The target was a DUF4404 family protein from Desulfobacterales: MLKHTLEKIETKIKYSPNIPKDKKKEYFELLNELNADINELSKTQKETAESIKGFTKISAHEATRDQIDPNLVRISLEGLSSSVKELHASYPKLVNTVNSICSFLSKIGI

The starting design was an 80-residue minibinder: MKVIREDEDMLRIEIEVDGYRFTLLAVKVDDERGEWAIFLVYKRSGEIHVRIIHAKSEEEVIREAERIAREAARELEAEQ

Here is the predicted structure of the unmutated complex.
């Protein structure tokens, strides 16, 4: 499921006008890392994993628009951060990956 | 209510209820079963609140999005 979605996102990143060319690989690598972390989380917290997957897809869509809407970017990142709020002790790597994505996208949404 | 298709798997729903404006984002989470997740992020009492609900069709997405937007509007009214 998420792997098919990642293929679509990779294409959107490749053609994105707002992500610097030298940063596109970094962003996609973070998304791949998050996908692996989500797969592990889904074994124990399916609903939380689905929430993270959904907001990740939303944030990628908003980051790859021709014309960025800062409000939609902010909403997606707030949702993503909220979804991992209770996971710091149990899934610190996943939380770190999400934080890296949020930091990356906050710089684009300027 | 405006329903904008962002992608084959994503809808954006903009709705105004009692003077409150909401943006809801619906994402397909299971292509084979046609399941959607509807996301609402809004601020209440200075805090960010997130609502997530599921729907089994696009028609249900629209109905459920309207329902939760009305619930959020009632909560915001009650704080005044």
């Amino acid at each position: 499921m998420l792997k098919h979605t990642l293929e679509k996102i990779e294409t959107k990143i490749k053609y994105s006008p707002n992500i610097p060319k030298d940063k596109k690989k970094e962003y996609f690598e973070l998304l791949n890392e998050l996908n692996a972390d989500i797969n592990e989380l889904s074994k124990t917290q399916k609903e939380t994993a689905e929430s993270i997957k959904g907001f990740t897809k939303i944030s990628a869509h908003e980051a790859t628009r021709d014309q960025i809407d800062p409000n939609l970017v902010r909403i997606s990142l707030e949702g993503l951060s909220s979804s991992v709020k209770e996971l710091h002790a149990s899934y610190p790597k996943l939380v770190n990956t999400v934080n890296s994505i949020c930091s990356f996208l906050s710089k684009i949404g300027i | 209510m405006k329903v904008i298709r962002e992608d084959e798997d994503m809808l954006r729903i903009e709705i105004e209820v009692d003077g409150y404006r909401f943006t809801l984002l619906a994402v397909k989470v299971d292509d084979e079963r046609g399941e959607w997740a509807i996301f609402l992020v809004y601020k209440r009492s200075g805090e960010i609140h997130v609502r997530i609900i599921h729907a089994k069709s696009e028609e249900e997405v629209i109905r459920e999005a309207e329902r939760i937007a009305r619930e959020a509007a009632r909560e915001l009214e009650a704080e005044q």

The binder laid a five-stranded sheet against a largely helical site. Target residues F55, I58, L72 and I75 offered hydrophobic surface, among polar and charged neighbors including K12, E50, K57, H61, R65 and E78. Every structure and binding outcome here was predicted by computer, not measured in a laboratory.

Each mutant was built from the best design so far, the incumbent, and its changes were carried forward only if it ranked better. All changes were to the binder.

## Mutant 1: E8I+L25Q+H54L

Binder E8, in a loop, had formed a salt bridge with target K8. L25 in strand 3 had rested against target I58, and H54 in strand 5 had hydrogen-bonded to target E50. The mutant ranked far worse. It could not be placed reliably on the target. Removing two polar partners while making a hydrophobic contact polar was plausibly costly, but the effects could not be separated.

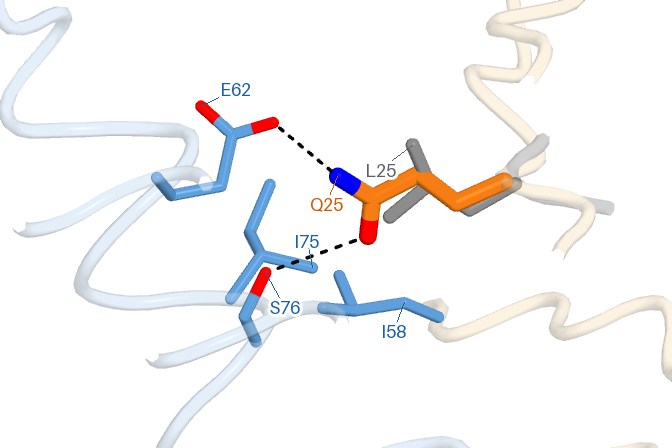
L25Q near target I58, E62, I75 and S76, with the old side chain gray, the new one orange and target residues blue. Here and below, any dashes link polar atoms that lie close in one sampled model; only those that persist from model to model count as bonds in the text.

## Mutant 2: I48N

I48, in strand 5, had lain against target E78. The change gave a poorer predicted binder. Asparagine kept that contact and added a hydrogen bond to E78, while binder V50 reached target S82. An exposed hydrogen bond competes with water and may not have repaid the loss of isoleucine's nonpolar surface.

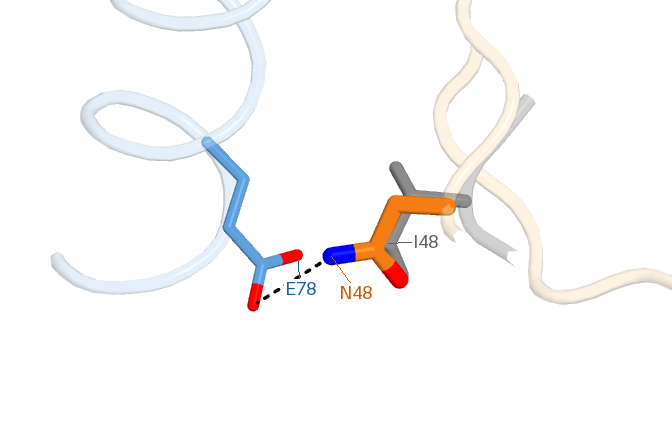
I48N beside target E78.

## Mutant 3: I62V

I62, in the binder's helix, had made no lasting contact with the target. This mutant ranked better and became the incumbent. Valine made none either, so the contacts did not explain the gain.

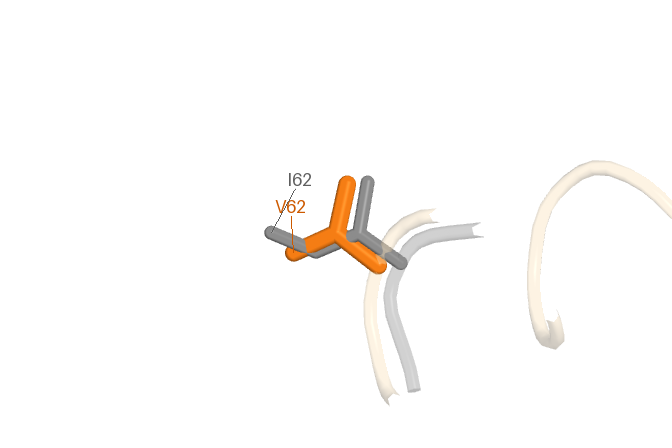
I62V, with no target residue near enough to draw.

## Mutant 4: M10I

M10, in strand 2, had stretched across target K57, I58 and H61. The mutant ranked worse. Isoleucine retained I58 and H61 but lost K57, and binder F39 lost target I58. Binder E6 now bonded to target H61 through its backbone instead of its side chain, and binder R12 gained a salt bridge to target D69. The shorter, branched side chain probably lacked methionine's reach.

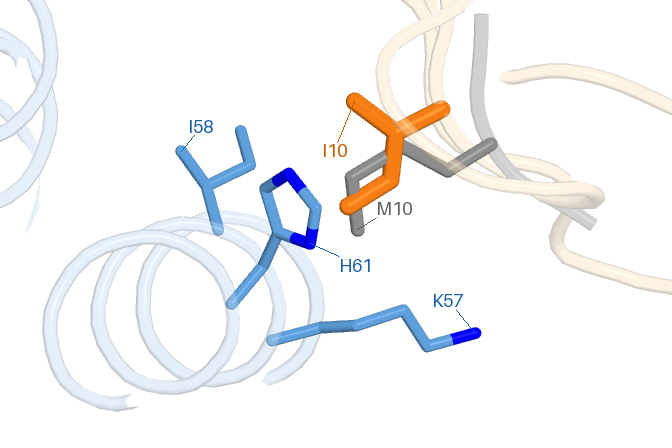
M10I with target K57, I58 and H61.

## Mutant 5: H54R

Binder H54 had both touched and hydrogen-bonded to target E50. Arginine made a poorer predicted binder. It only grazed E50, and binder T23 lost contact with target I75. Opposite charges evidently did not guarantee a salt bridge.

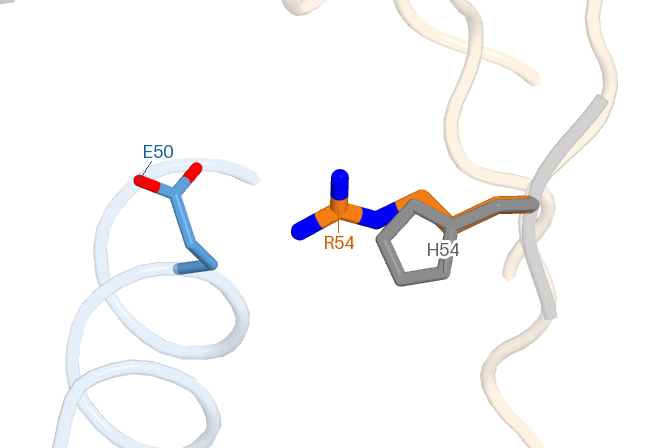
H54R beside target E50.

## Mutant 6: I48F

Binder I48 had leaned on target E78. With phenylalanine there, the design ranked far worse. The ring still touched E78, so the contacts offered no explanation, though its bulk may have fitted poorly.

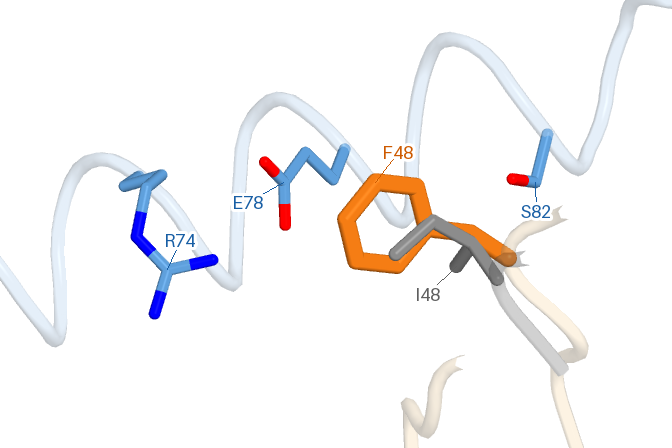
I48F near target R74, E78 and S82.

## Mutant 7: M10Q+L25V+F39L

All three original side chains had met target I58. M10 had also touched target K57 and H61, while F39, in strand 4, had covered target S51, G54 and F55. The result was a far poorer predicted binder, with no dependable bound arrangement. Shrinking two side chains and making another polar probably undermined their shared hydrophobic patch.

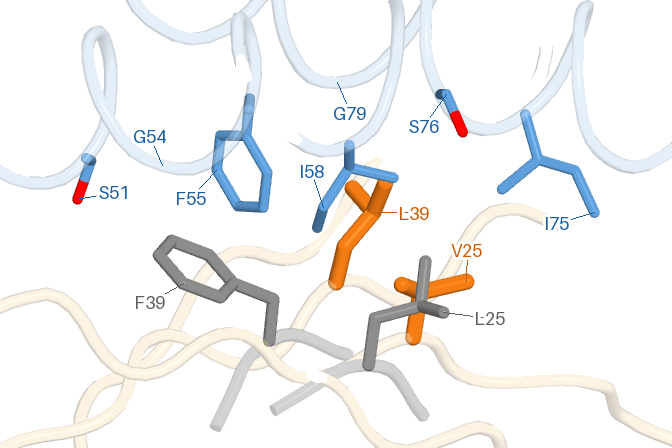
F39L and L25V facing target residues including G54, F55, I58 and I75.

## Mutant 8: D7S+A37I+V41D

D7, in strand 1, had paired with target K12. In strand 4, A37 had brushed target E50, and V41 had nestled against target F55 and I75. The combination ranked far worse, and its position on the target was uncertain. Burying aspartate against hydrophobic residues was a likely penalty, though the lost ion pair or the added bulk could also have mattered.

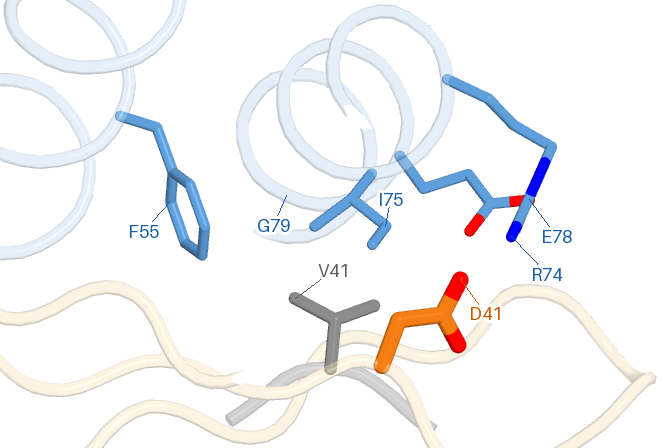
V41D laid onto the earlier design's pose, near target F55, I75 and E78.

## Mutant 9: I48N

This change was revisited with I62V in place, where binder I48 still touched target E78. The mutant ranked far worse. Asparagine contacted E78, this time without a hydrogen bond. Together with phenylalanine's result, this suggested that both isoleucine's shape and its nonpolar character suited the position.

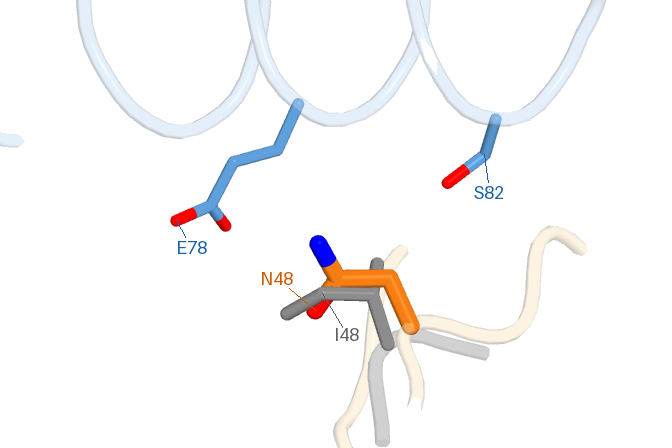
I48N near target E78 and S82.

## Mutant 10: R12M

Binder R12, in strand 2, had lain against target L72, close to the like charge of target R65. Methionine ranked worse. It made only glancing contact with either, and binder T23 shifted from target I75 to L72. Any relief from repulsion was apparently outweighed by losing what arginine's long side chain supplied.

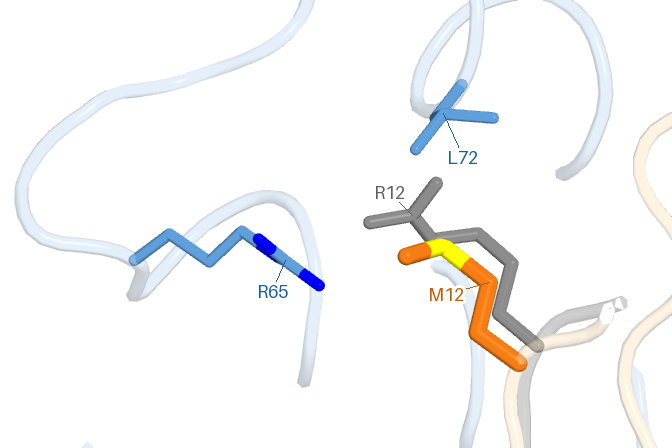
R12M with target R65 and L72.

## Mutant 11: D9N

D9, in a binder loop, had held a salt bridge with target K57. The mutant was a far poorer predicted binder. Asparagine scarcely reached target K8 or K57, and binder F39 lost target I58. Because the two side chains are nearly the same shape, the missing negative charge was the likely cause.

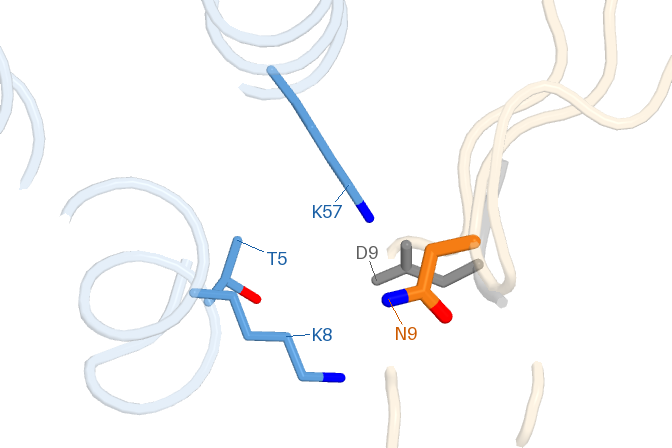
D9N near target T5, K8 and K57.

## Mutant 12: M10I+I48M+H54M

Binder M10 had spanned target K57, I58 and H61, I48 had touched target E78, and H54 had hydrogen-bonded to target E50. Together the changes ranked far worse. I10 kept only H61, M48 skimmed E78, and M54 found no stable partner. Binder V27 gained target G54, but binder E6 lost its hydrogen bond to H61. The damage may have been spread over all three positions.

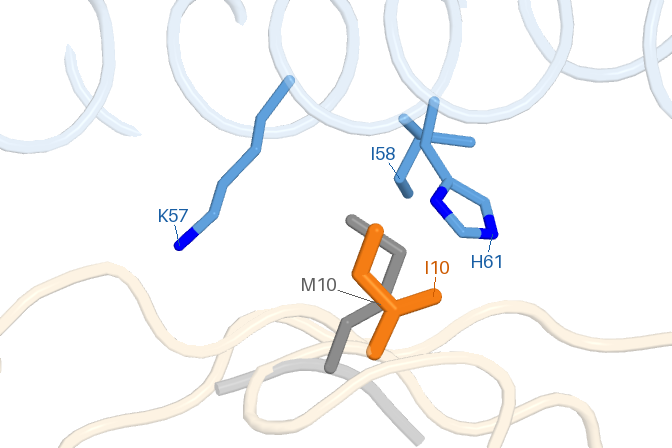
M10I facing target K57, I58 and H61.

## Mutant 13: D7E+I53A+H54R

Binder D7 had formed a salt bridge with target K12, and H54 a hydrogen bond with target E50. I53, in strand 5, had had no regular target partner. This was a better predicted binder and became the incumbent.

E7 kept the K12 bridge and also touched and hydrogen-bonded to target H61, plausibly thanks to its extra methylene. R54 now formed a salt bridge with E50, while A53 stayed out of the interface. Binder V27 gained target G54, although binder E8, T23 and I52 lost target K8, I75 and S51, respectively. No single change could be credited, and since H54R alone had ranked worse, any benefit from it seemed to depend on context.

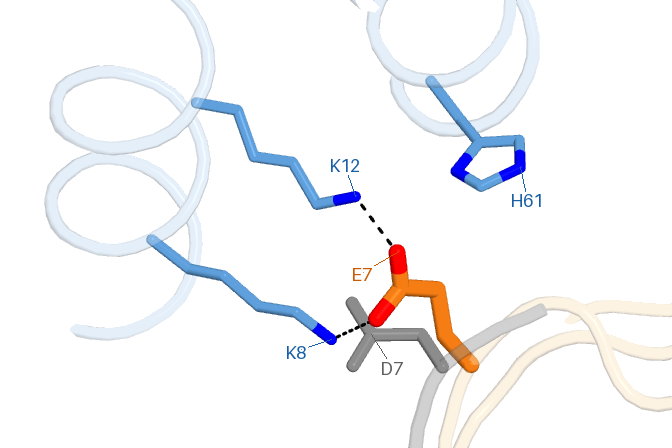
D7E with target K8, K12 and H61.

## Mutant 14: M10I

In the new incumbent, binder M10 still contacted target K57, I58 and H61. Isoleucine ranked far worse. It held only H61, although binder T23 regained target I75. Insufficient reach again seemed the likely problem.

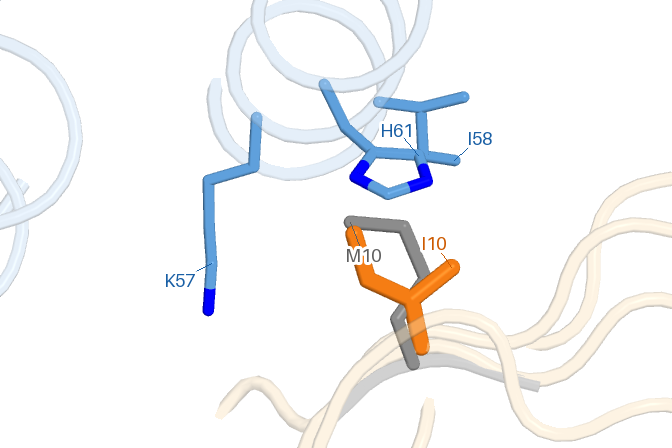
M10I alongside target K57, I58 and H61.

## Mutant 15: R12V

Binder R12 had remained against target L72 and near target R65. Valine gave a poorer predicted binder. It preserved the L72 contact, and binder T23 and L25 gained target I75 and S76. However, binder V27 lost target G54, and binder R54 lost its bridge to target E50. Arginine may therefore have helped position the whole sheet, beyond its local contact.

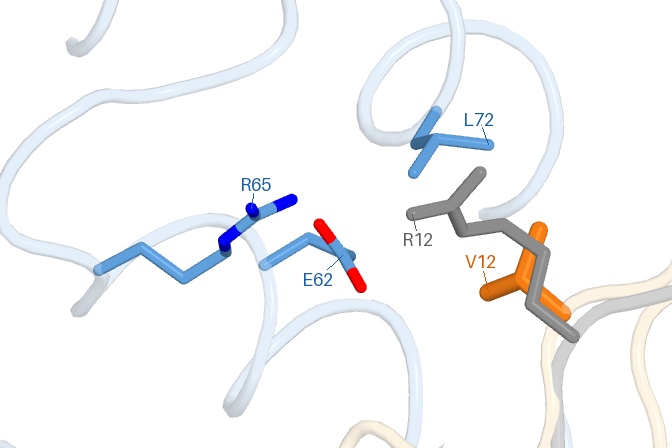
R12V near target E62, R65 and L72.

## Mutant 16: V27A

V27, in strand 3, had sat against target G54, K57 and I58. The mutant ranked worse. Alanine reached only I58. Binder L25 gained target S76, but binder E6 lost its hydrogen bond to target H61, binder V41 lost target F55, and binder D30 and E35 approached the like-charged target E50. Removing two methyl groups probably let the sheet settle less favorably.

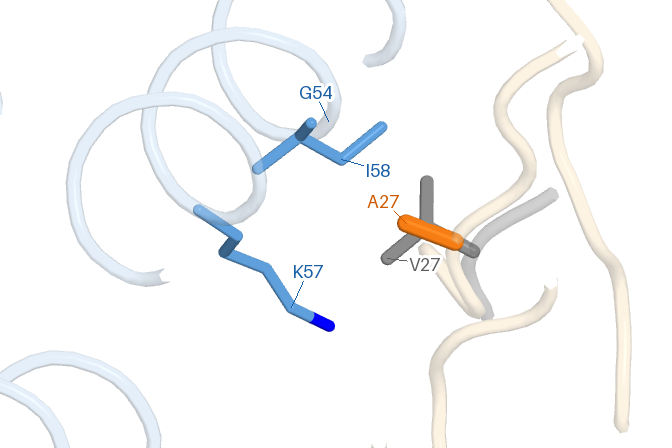
V27A with target G54, K57 and I58.

## Mutant 17: E79A

E79, near the end of the binder's helix, had had no persistent target contact. The mutant ranked about the same and was not kept. Alanine also stayed clear of the target, consistent with a position that contributed little.

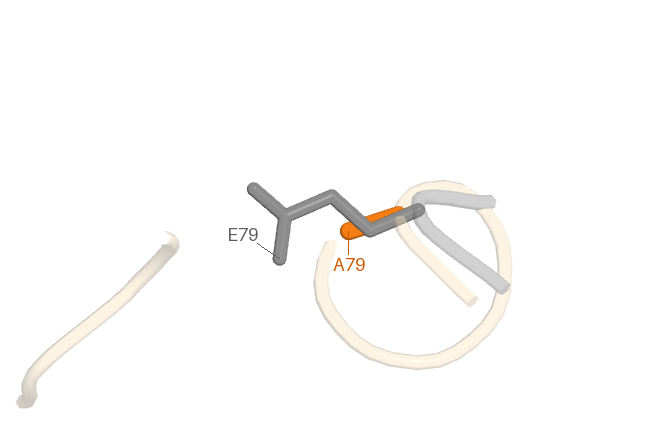
E79A, with no target residue close enough to show.

## Mutant 18: M10I+R51K+A55E

Binder M10 had touched target K57, I58 and H61, whereas R51 and A55, in strand 5, had made no sustained contacts. The combination was a far poorer predicted binder. I10 lost K57, and K51 and E55 found no partners. Binder L25 gained target I75 and S76, but binder F39 lost target S51 and G54, binder E6 lost its hydrogen bond to H61, and binder D30 neared target E50. M10I was the likeliest cause, given its results alone, though the others may have contributed.

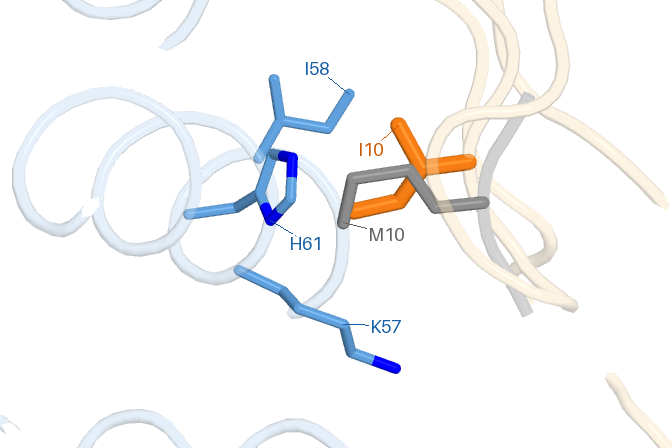
M10I near target K57, I58 and H61.

## What the predictions favored

The best design was mutant 13, carrying D7E+I53A+H54R+I62V. It ranked far better than the start and had a confidently predicted interface.

Its sequence was: MKVIREEEDMLRIEIEVDGYRFTLLAVKVDDERGEWAIFLVYKRSGEIHVRIARAKSEEEVVREAERIAREAARELEAEQ

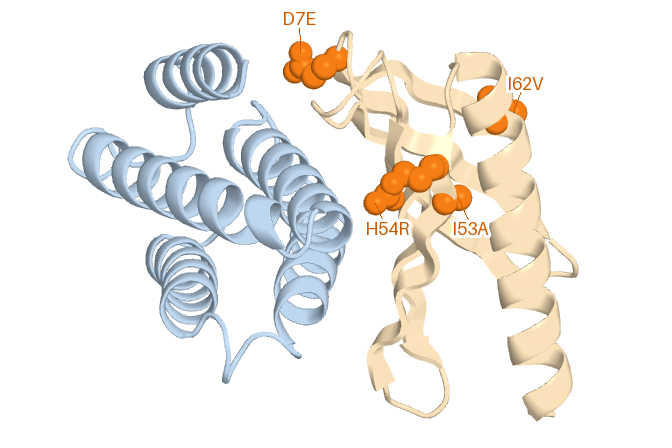
The final complex, with the target pale blue, the binder pale orange and side chains differing from the start as orange spheres.

The predictions favored a hydrophobic center over target G54, F55 and I58, supplied by binder M10, L25, V27, F39, V41 and V50. Position 10 did best with long, flexible methionine, position 27 with valine over alanine, and position 48, beside target E78, with isoleucine. L25, F39 and V41 were changed only in combinations, so their individual requirements remained less certain.

Around that center, the favored design set acidic binder side chains against basic target ones: D9 with K57, E7 with K12, and E6 with R65. E6 and E7 also hydrogen-bonded to target H61. Binder R54 paired with target E50, though it ranked better only alongside other changes. Binder R12, against target L72, outranked both uncharged replacements despite the nearby target R65.

The predictions argued against neutralizing binder D9, shortening or branching M10, trimming V27, and putting asparagine or phenylalanine at position 48. More tentatively, they also disfavored polar or charged side chains in the hydrophobic center.